# Mutating a minibinder against a VOC domain-containing protein

The target is a VOC domain-containing protein from Mycobacteriales: MSEYSAPAGAPIWFDLMSSDPAAAAEFYGRIFGWEVEGPPRDEFGGYQVFTKNGKRVAGLMPHMEGGGPSDVWSVYLRTDDPAVTAKSIEEAGGTVLVPAMDVGGEGTMMVAVDSAGATVGFWKPGTNAGFTEWGGHGSPYWFESQSKEYAKSVDFYEKVLGARIEPVGTGGDPDQAGPDEYGQVFLGDTSYSGIMNSAKLFPPEVPSFWQVYVYVDDVAATVAQVEQLGGAIVMAGEETPYGTLAAVRDPFGALFCLGHPPEGM

The starting binder is: MRFFSLDELEFFKQMSSDIKDAKEVFEELYKRVEEIKKDKSLSDEEKKKKKYELLKEYAKENPNPLVQYLLNLVKVVILFS

Backbone model:
Amino acid sequence: MSEYSAPAGAPIWFDLMSSDPAAAAEFYGRIFGWEVEGPPRDEFGGYQVFTKNGKRVAGLMPHMEGGGPSDVWSVYLRTDDPAVTAKSIEEAGGTVLVPAMDVGGEGTMMVAVDSAGATVGFWKPGTNAGFTEWGGHGSPYWFESQSKEYAKSVDFYEKVLGARIEPVGTGGDPDQAGPDEYGQVFLGDTSYSGIMNSAKLFPPEVPSFWQVYVYVDDVAATVAQVEQLGGAIVMAGEETPYGTLAAVRDPFGALFCLGHPPEGM
Amino acid sequence: MRFFSLDELEFFKQMSSDIKDAKEVFEELYKRVEEIKKDKSLSDEEKKKKKYELLKEYAKENPNPLVQYLLNLVKVVILFS
């Protein structure tokens, strides 16, 4: 577990839009040890903050009555200049949908769709500087774009974040079913996210999206807890070169990933 | 086993086809929010009430799932501002 301060372009926040925030808070409390920082306040539309050991980890907000999708995790990347980022997004083939908006000194939010069709948030930190722990039970340890248009995603994030995206597993035999295309996103010498070519992994109807991987001490044990607490197992613990990985849903359908990476990762 | 529900797949289809429409909706919304913020005849409580009613109006009039999703994300920001 490491102390974390997101550099520009790195994942800085993630939040859950929940159909039942109180029940969701109980669920994530049981599997991750998260607590809620105070009661929901009407002046914030019911927004709450998850903490662990007094440190902010993620957001929680109620779904507004009247329809539309609920029970989704959203990912936010750090920006230091939302106006410059917005221009870069539009020039790189994305679309800014929610222009930069100040959140009462907490920071500035912007929401876009990238060139591959993934919804992605951007956050300029104010008093909410995002999560501060990386890798430890209940803390994020990786973020990943599941891209239906891999080359477009690489070009987009290189331009918008100033990132260097380095292929992983390049040099596969062209005569075999090749490895999935995967790019590790570097911001200077640090990397906290990747881009995966998911075009062949999901039905054509599934767009590109951003996924969070939450570190857990024991993937099998946490998967069992998820199931016992009314969640669903999408992909049970699977051994990979990058550790044990799982994909699950909370009791209300919100998708997230769990992982236990190899030591030294 | 199905990774995504049928409801999620239908949502995804609509979301990808409606991006331009959502952008126009939010540009209009933000102009109206700014008008409320600048109205010196309103108390802070009256401004918040008007902003909330505006969000409800847009949620009712725009069944587009992307607009609904984005309204939920921004409601805190709009009401707090």

Every structure and outcome here comes from computation, and none has been measured experimentally.

## Position 9 in helix 1

Which way do L to F at position 9 and L to V at position 66 move predicted binding? Downward. In the starting binder, L9 rests against the target's E205, and L66, in helix 4, meets the target's L97. The mutant cannot be placed reliably, so its contacts offer no explanation.

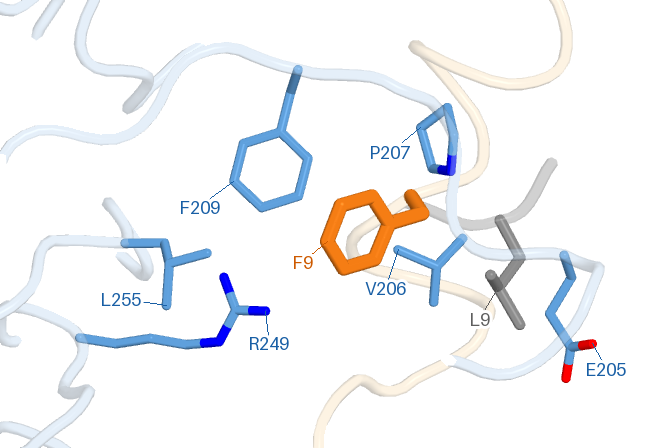
L to F at binder position 9, with the old side chain gray, the new one orange, and target residues including E205, V206 and F209 blue. In every panel, a dashed line is a polar contact in that particular model; a bond that most other predictions lack is treated as absent in the text.

Are L to A at position 9 and L to Q at position 55 likely to strengthen binding? No, they probably weaken it. The binder's L55, in helix 3, starts out grazing the target's M64. Both mutations remove a leucine's hydrophobic bulk, but the pose is again too uncertain to interpret. The starting design remains the current lead.

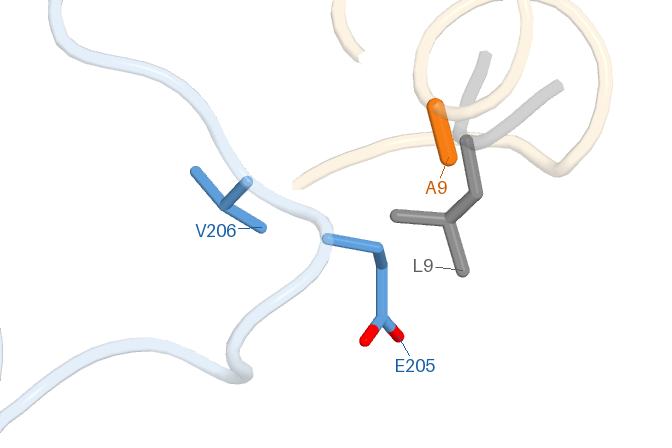
L to A at binder position 9, beside the target's E205 and V206.

## Helices 3 and 4

Do A to G at position 59, N to D at position 72 and S to Q at position 81 reduce affinity? No, predicted affinity rises, and all three are carried forward. The binder's D72 keeps asparagine's hydrogen bond to the backbone of the target's M64 and adds one to H63, a natural partner for a carboxylate. At the binder's tip, Q81 bonds to the backbone of the target's D102, while G59 gives up alanine's faint contact with M64. Either new bond could contribute.

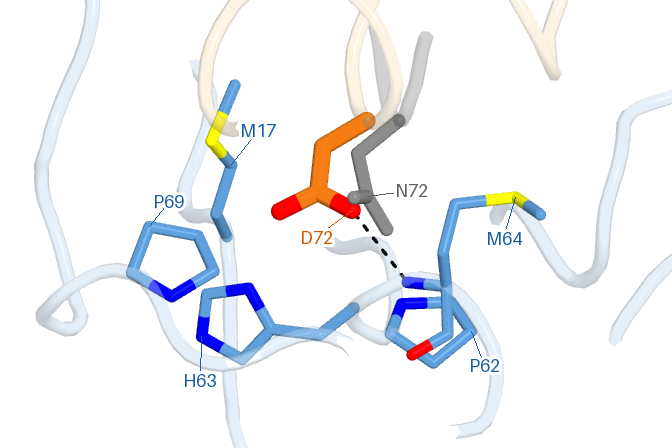
N to D at binder position 72, near the target's M17, H63 and M64.

Do K to R at position 48 and L to V at position 70 make a gain, a loss or neither? A predicted gain, and this mutant becomes the current lead. The binder's R48 only brushes the target's D42 and E43, where lysine lay against D42. Its V70 preserves leucine's contact with the target's L97, and its L66 now reaches the target's V113. A smaller hydrophobic residue may let helix 4 settle better, though neither mutation is tested alone.

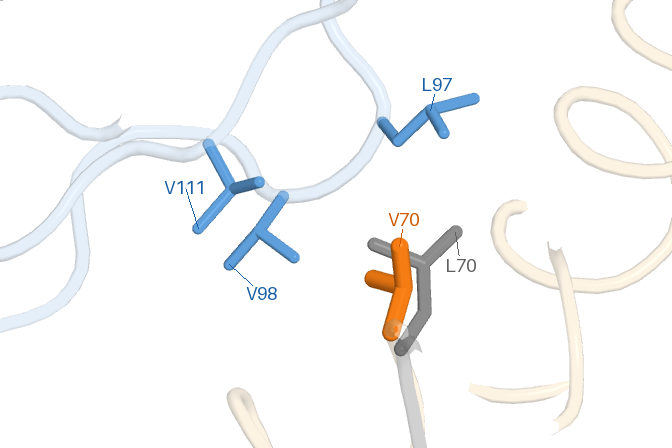
L to V at binder position 70, facing the target's L97, V98 and V111.

## The N-terminal loop and the helical core

With F to L at position 4 and G to K at position 59, is the binder tighter or looser than the current lead? Tighter, by prediction, so both stay. The binder's L4 loses the ring's contacts with the target's F202, V206 and F209 and merely skims V234. Where glycine hardly reached the target, K59 lies along M64 and hydrogen-bonds to the G67 backbone. Lysine's long stem and charged tip suit this loop and plausibly outweigh the lost ring.

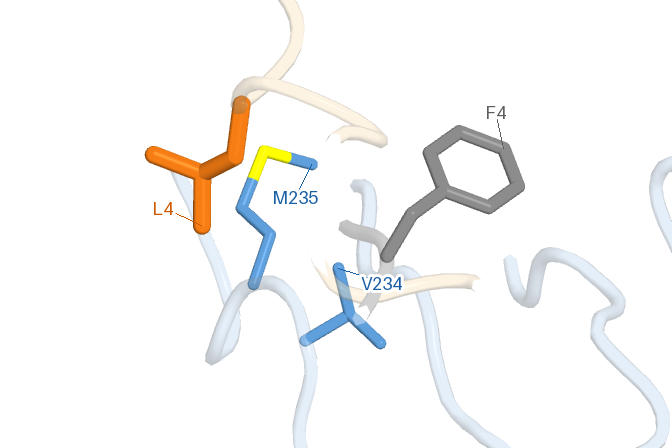
F to L at binder position 4, near the target's V234 and M235, with the old binder overlaid on the new pose.

Where do R to F at position 2 and F to M at position 80 take predicted binding? It stays about level, and neither is kept. The binder's R2 grazes the target's M235, and F2 finds no lasting partner. Its M80 retains the ring's contacts with the target's F44 and V103, dropping G104 and a backbone bond to E43 at little apparent cost.

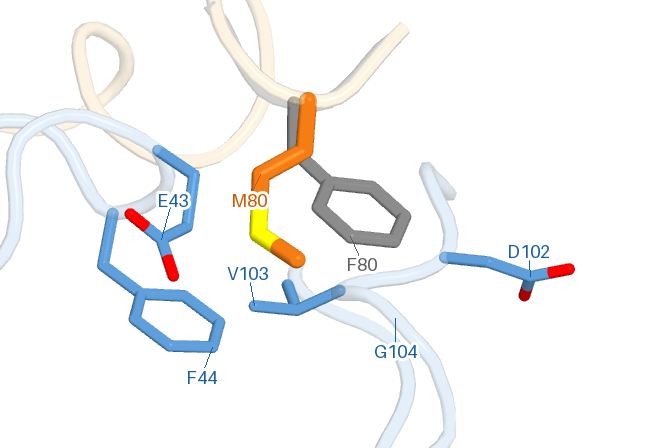
F to M at binder position 80, among the target's E43, F44 and V103.

Are Q to K at position 68 and V to P at position 76 likely to strengthen binding? Yes, and this mutant becomes the current lead. The binder's K68 stays against the target's G68 and adds a hydrogen bond to the G66 backbone. Its P76, like valine, touches the target's F44 and Y47. Proline often bends a helix, which might improve the fit, but the pair shares the credit. The bond to the target's H63 also passes from the binder's D72 to K59.

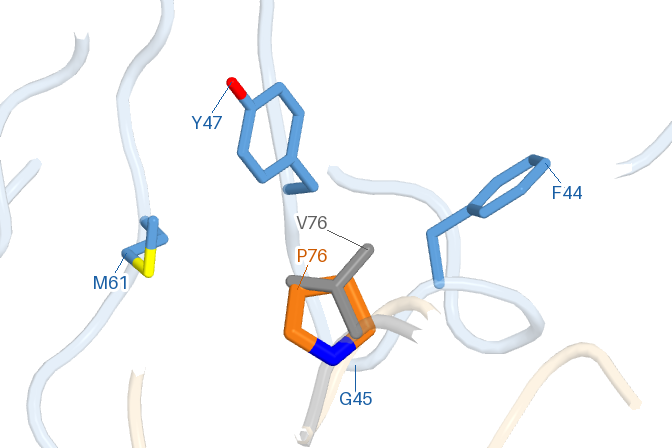
V to P at binder position 76, beside the target's F44 and Y47.

## The rings at positions 3, 11 and 80

Do F to K at position 3 and F to D at position 11 reduce affinity? No, predicted affinity holds roughly steady, and the current lead stands. Binder position 3 moves from the target's M235 to L201. Position 11, in helix 1, trades hydrophobic contact with the target's P69 and V72 for a salt bridge to R249, which may compensate.

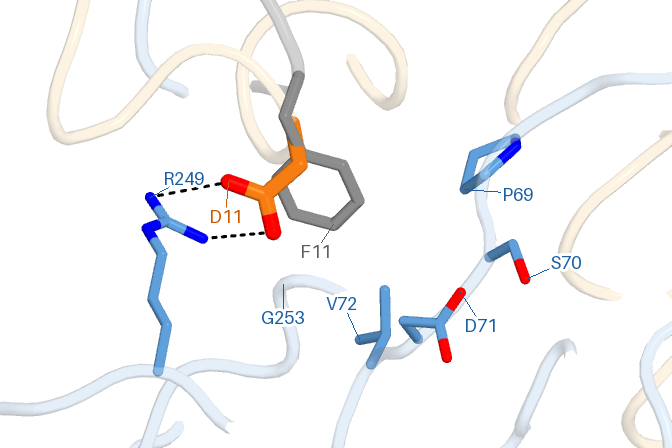
F to D at binder position 11, near the target's P69, V72 and R249.

Is F to Y at both positions 11 and 80 a gain, a loss or neutral? Neutral in the prediction, so neither is adopted. The binder's Y11 keeps the target's P69 but loses V72, and Y80 reproduces phenylalanine's contacts. Neither added hydroxyl finds a hydrogen bond on the target.

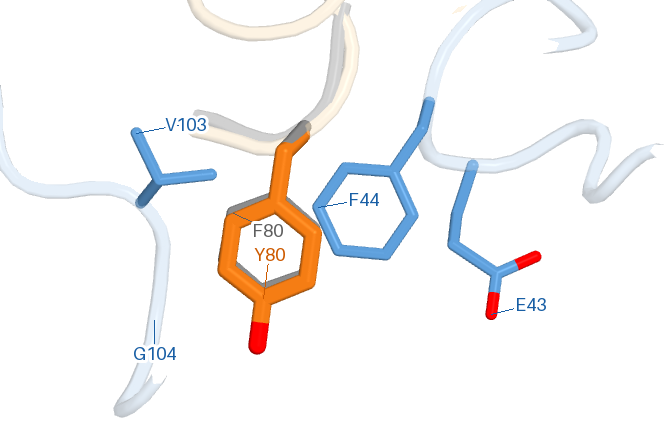
F to Y at binder position 80, with the target's E43, F44, V103 and G104.

## Hydrophobic positions across the helices

Do L to N at position 9 and L to K at position 71 give a tighter or a looser binder? A much looser one is predicted, and both are discarded. The binder's L9 now sits against the target's P203 and its L71 grazes M64, while neither replacement holds a contact. Such small losses hardly explain the drop. The leucines may also support the binder's own fold.

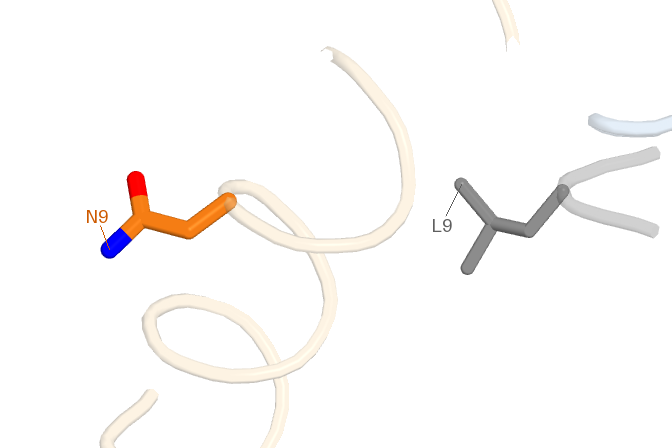
L to N at binder position 9, with the old binder overlaid on the new pose and no target residue close enough to draw.

How do Y to F at position 52 and V to Q at position 70 shift predicted binding? Sharply downward, leaving the current lead in place. The binder's F52 meets the target's M64 just as tyrosine does. Its Q70 keeps the target's L97 and even hydrogen-bonds to T119. Placing an amide in hydrophobic surroundings may cost more than that bond repays, although the lost tyrosine hydroxyl could also matter.

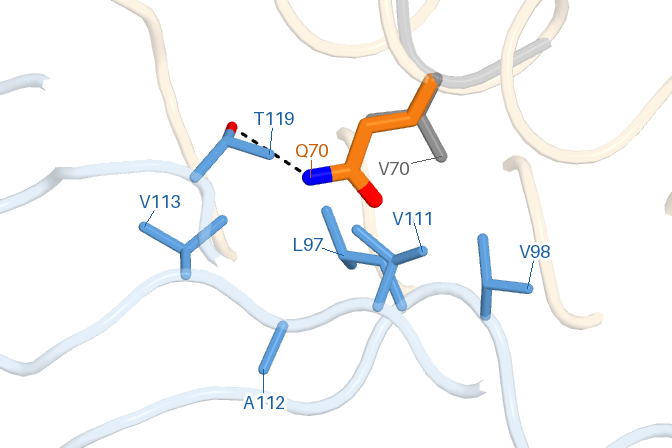
V to Q at binder position 70, near the target's L97, V111 and T119.

Are L to I at position 4 and I to P at position 19 likely to strengthen binding? No, they are probably neutral, and neither is kept. The binder's I4 adds the target's V206 to leucine's F202 contact. In helix 2, P19 covers the target's T95 and V113 as isoleucine does, so similar nonpolar contact seems to suffice.

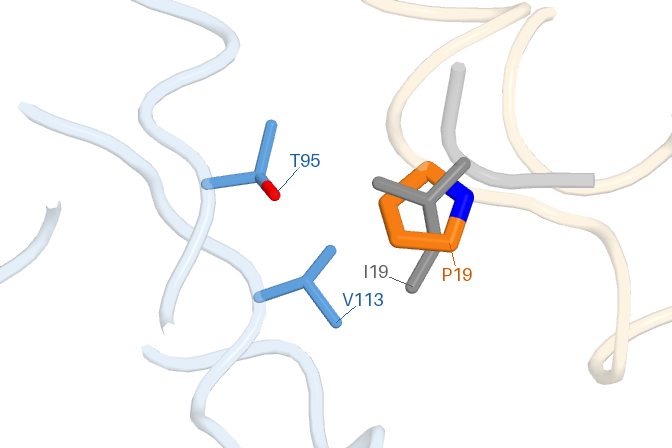
I to P at binder position 19, against the target's T95 and V113.

## The C-terminal half of helix 4

Do D to S at position 72 and F to W at position 80 reduce affinity? Yes, predicted affinity falls steeply, and both are dropped. The binder's W80 keeps all of phenylalanine's contacts. Its S72 retains only the target's M17, losing H63, M64 and the backbone hydrogen bond. Serine's short reach is the likelier cause, though tryptophan's bulk cannot be excluded.

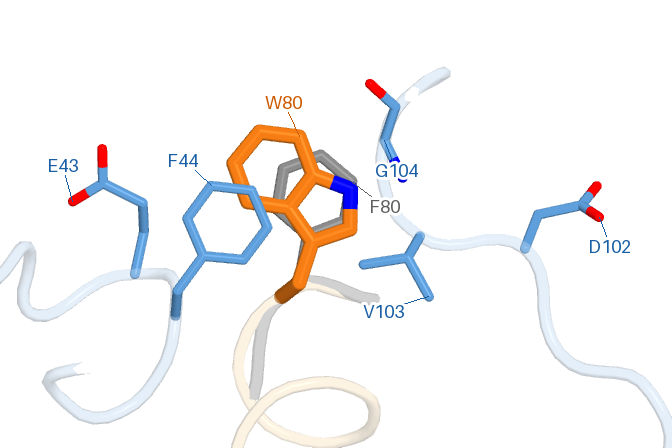
F to W at binder position 80, beside the target's F44, V103 and G104.

Do P to I at position 76 and L to Y at position 79 bring a gain, a loss or no change? A predicted loss, so the current lead holds. The binder's I76 keeps the target's Y47 but swaps F44 for M61, while Y79 presses against E43, which leucine only skims. The binder's L73 also shifts from the target's M17 to M61, hinting at a less favorable seat for the helix.

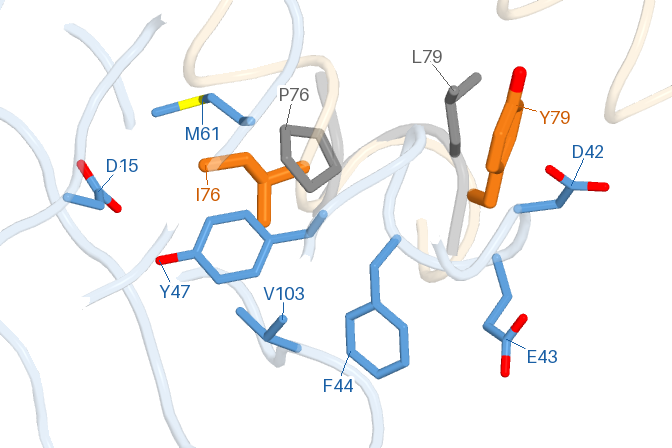
P to I at binder position 76 and L to Y at position 79, near the target's E43, F44, Y47 and M61.

With R to I at position 2, D to K at position 7 and F to A at position 80, is binding tighter or looser? Neither: predicted affinity about matches the current lead, which stays. The binder's I2 reaches the target's F202 and A247, where arginine has no stable partner, and position 7 stays out of contact. Its A80 keeps the target's F44 and the E43 backbone bond but loses V103 and G104. Either the ring is dispensable or isoleucine makes up for it.

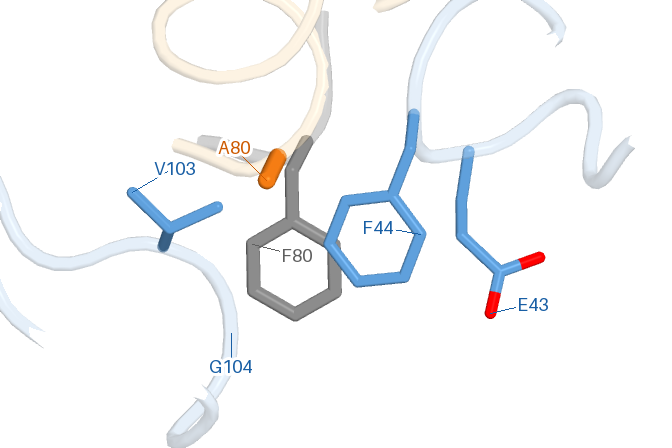
F to A at binder position 80, with the target's E43, F44, V103 and G104.

## What this target wants

The best design carries L4, R48, K59, K68, V70, D72, P76 and Q81, and is predicted to bind far better than the start, with a confidently modelled interface.

Its sequence is: MRFLSLDELEFFKQMSSDIKDAKEVFEELYKRVEEIKKDKSLSDEEKRKKKYELLKEYKKENPNPLVKYVLDLVKPVILFQ

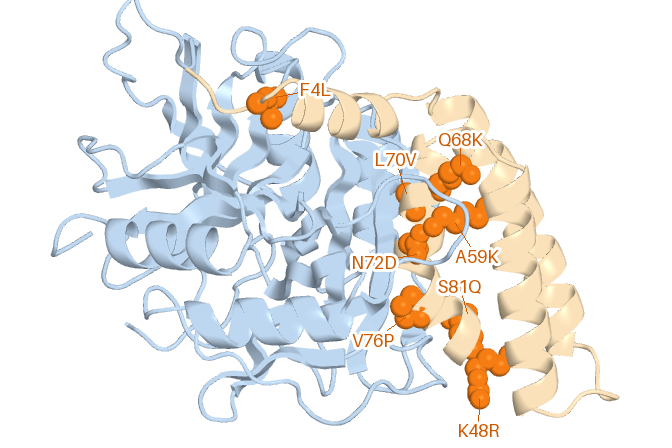
The final complex, with the target pale blue, the binder pale orange and side chains that differ from the start as orange spheres.

The predictions favor an interface built around helix 4, though every mutant changes several residues, so individual roles are inferred. Along the target's loop from H63 to G68, they favor polar side chains that reach its backbone: the binder's K59, K68 and D72. Against the target's L97 they favor a compact hydrophobic residue at binder position 70, and against F44 and Y47, proline at 76. The binder's Q81 adds a backbone bond to the target's D102. Its F12, K23, Y30 and Y69 also make substantial contacts but are untested.

Binder positions 2, 3, 4, 7, 11, 19 and 80 appear more forgiving. The predictions argue against glutamine at 70, serine at 72, isoleucine at 76 paired with tyrosine at 79, and giving up the leucines at 9 and 71.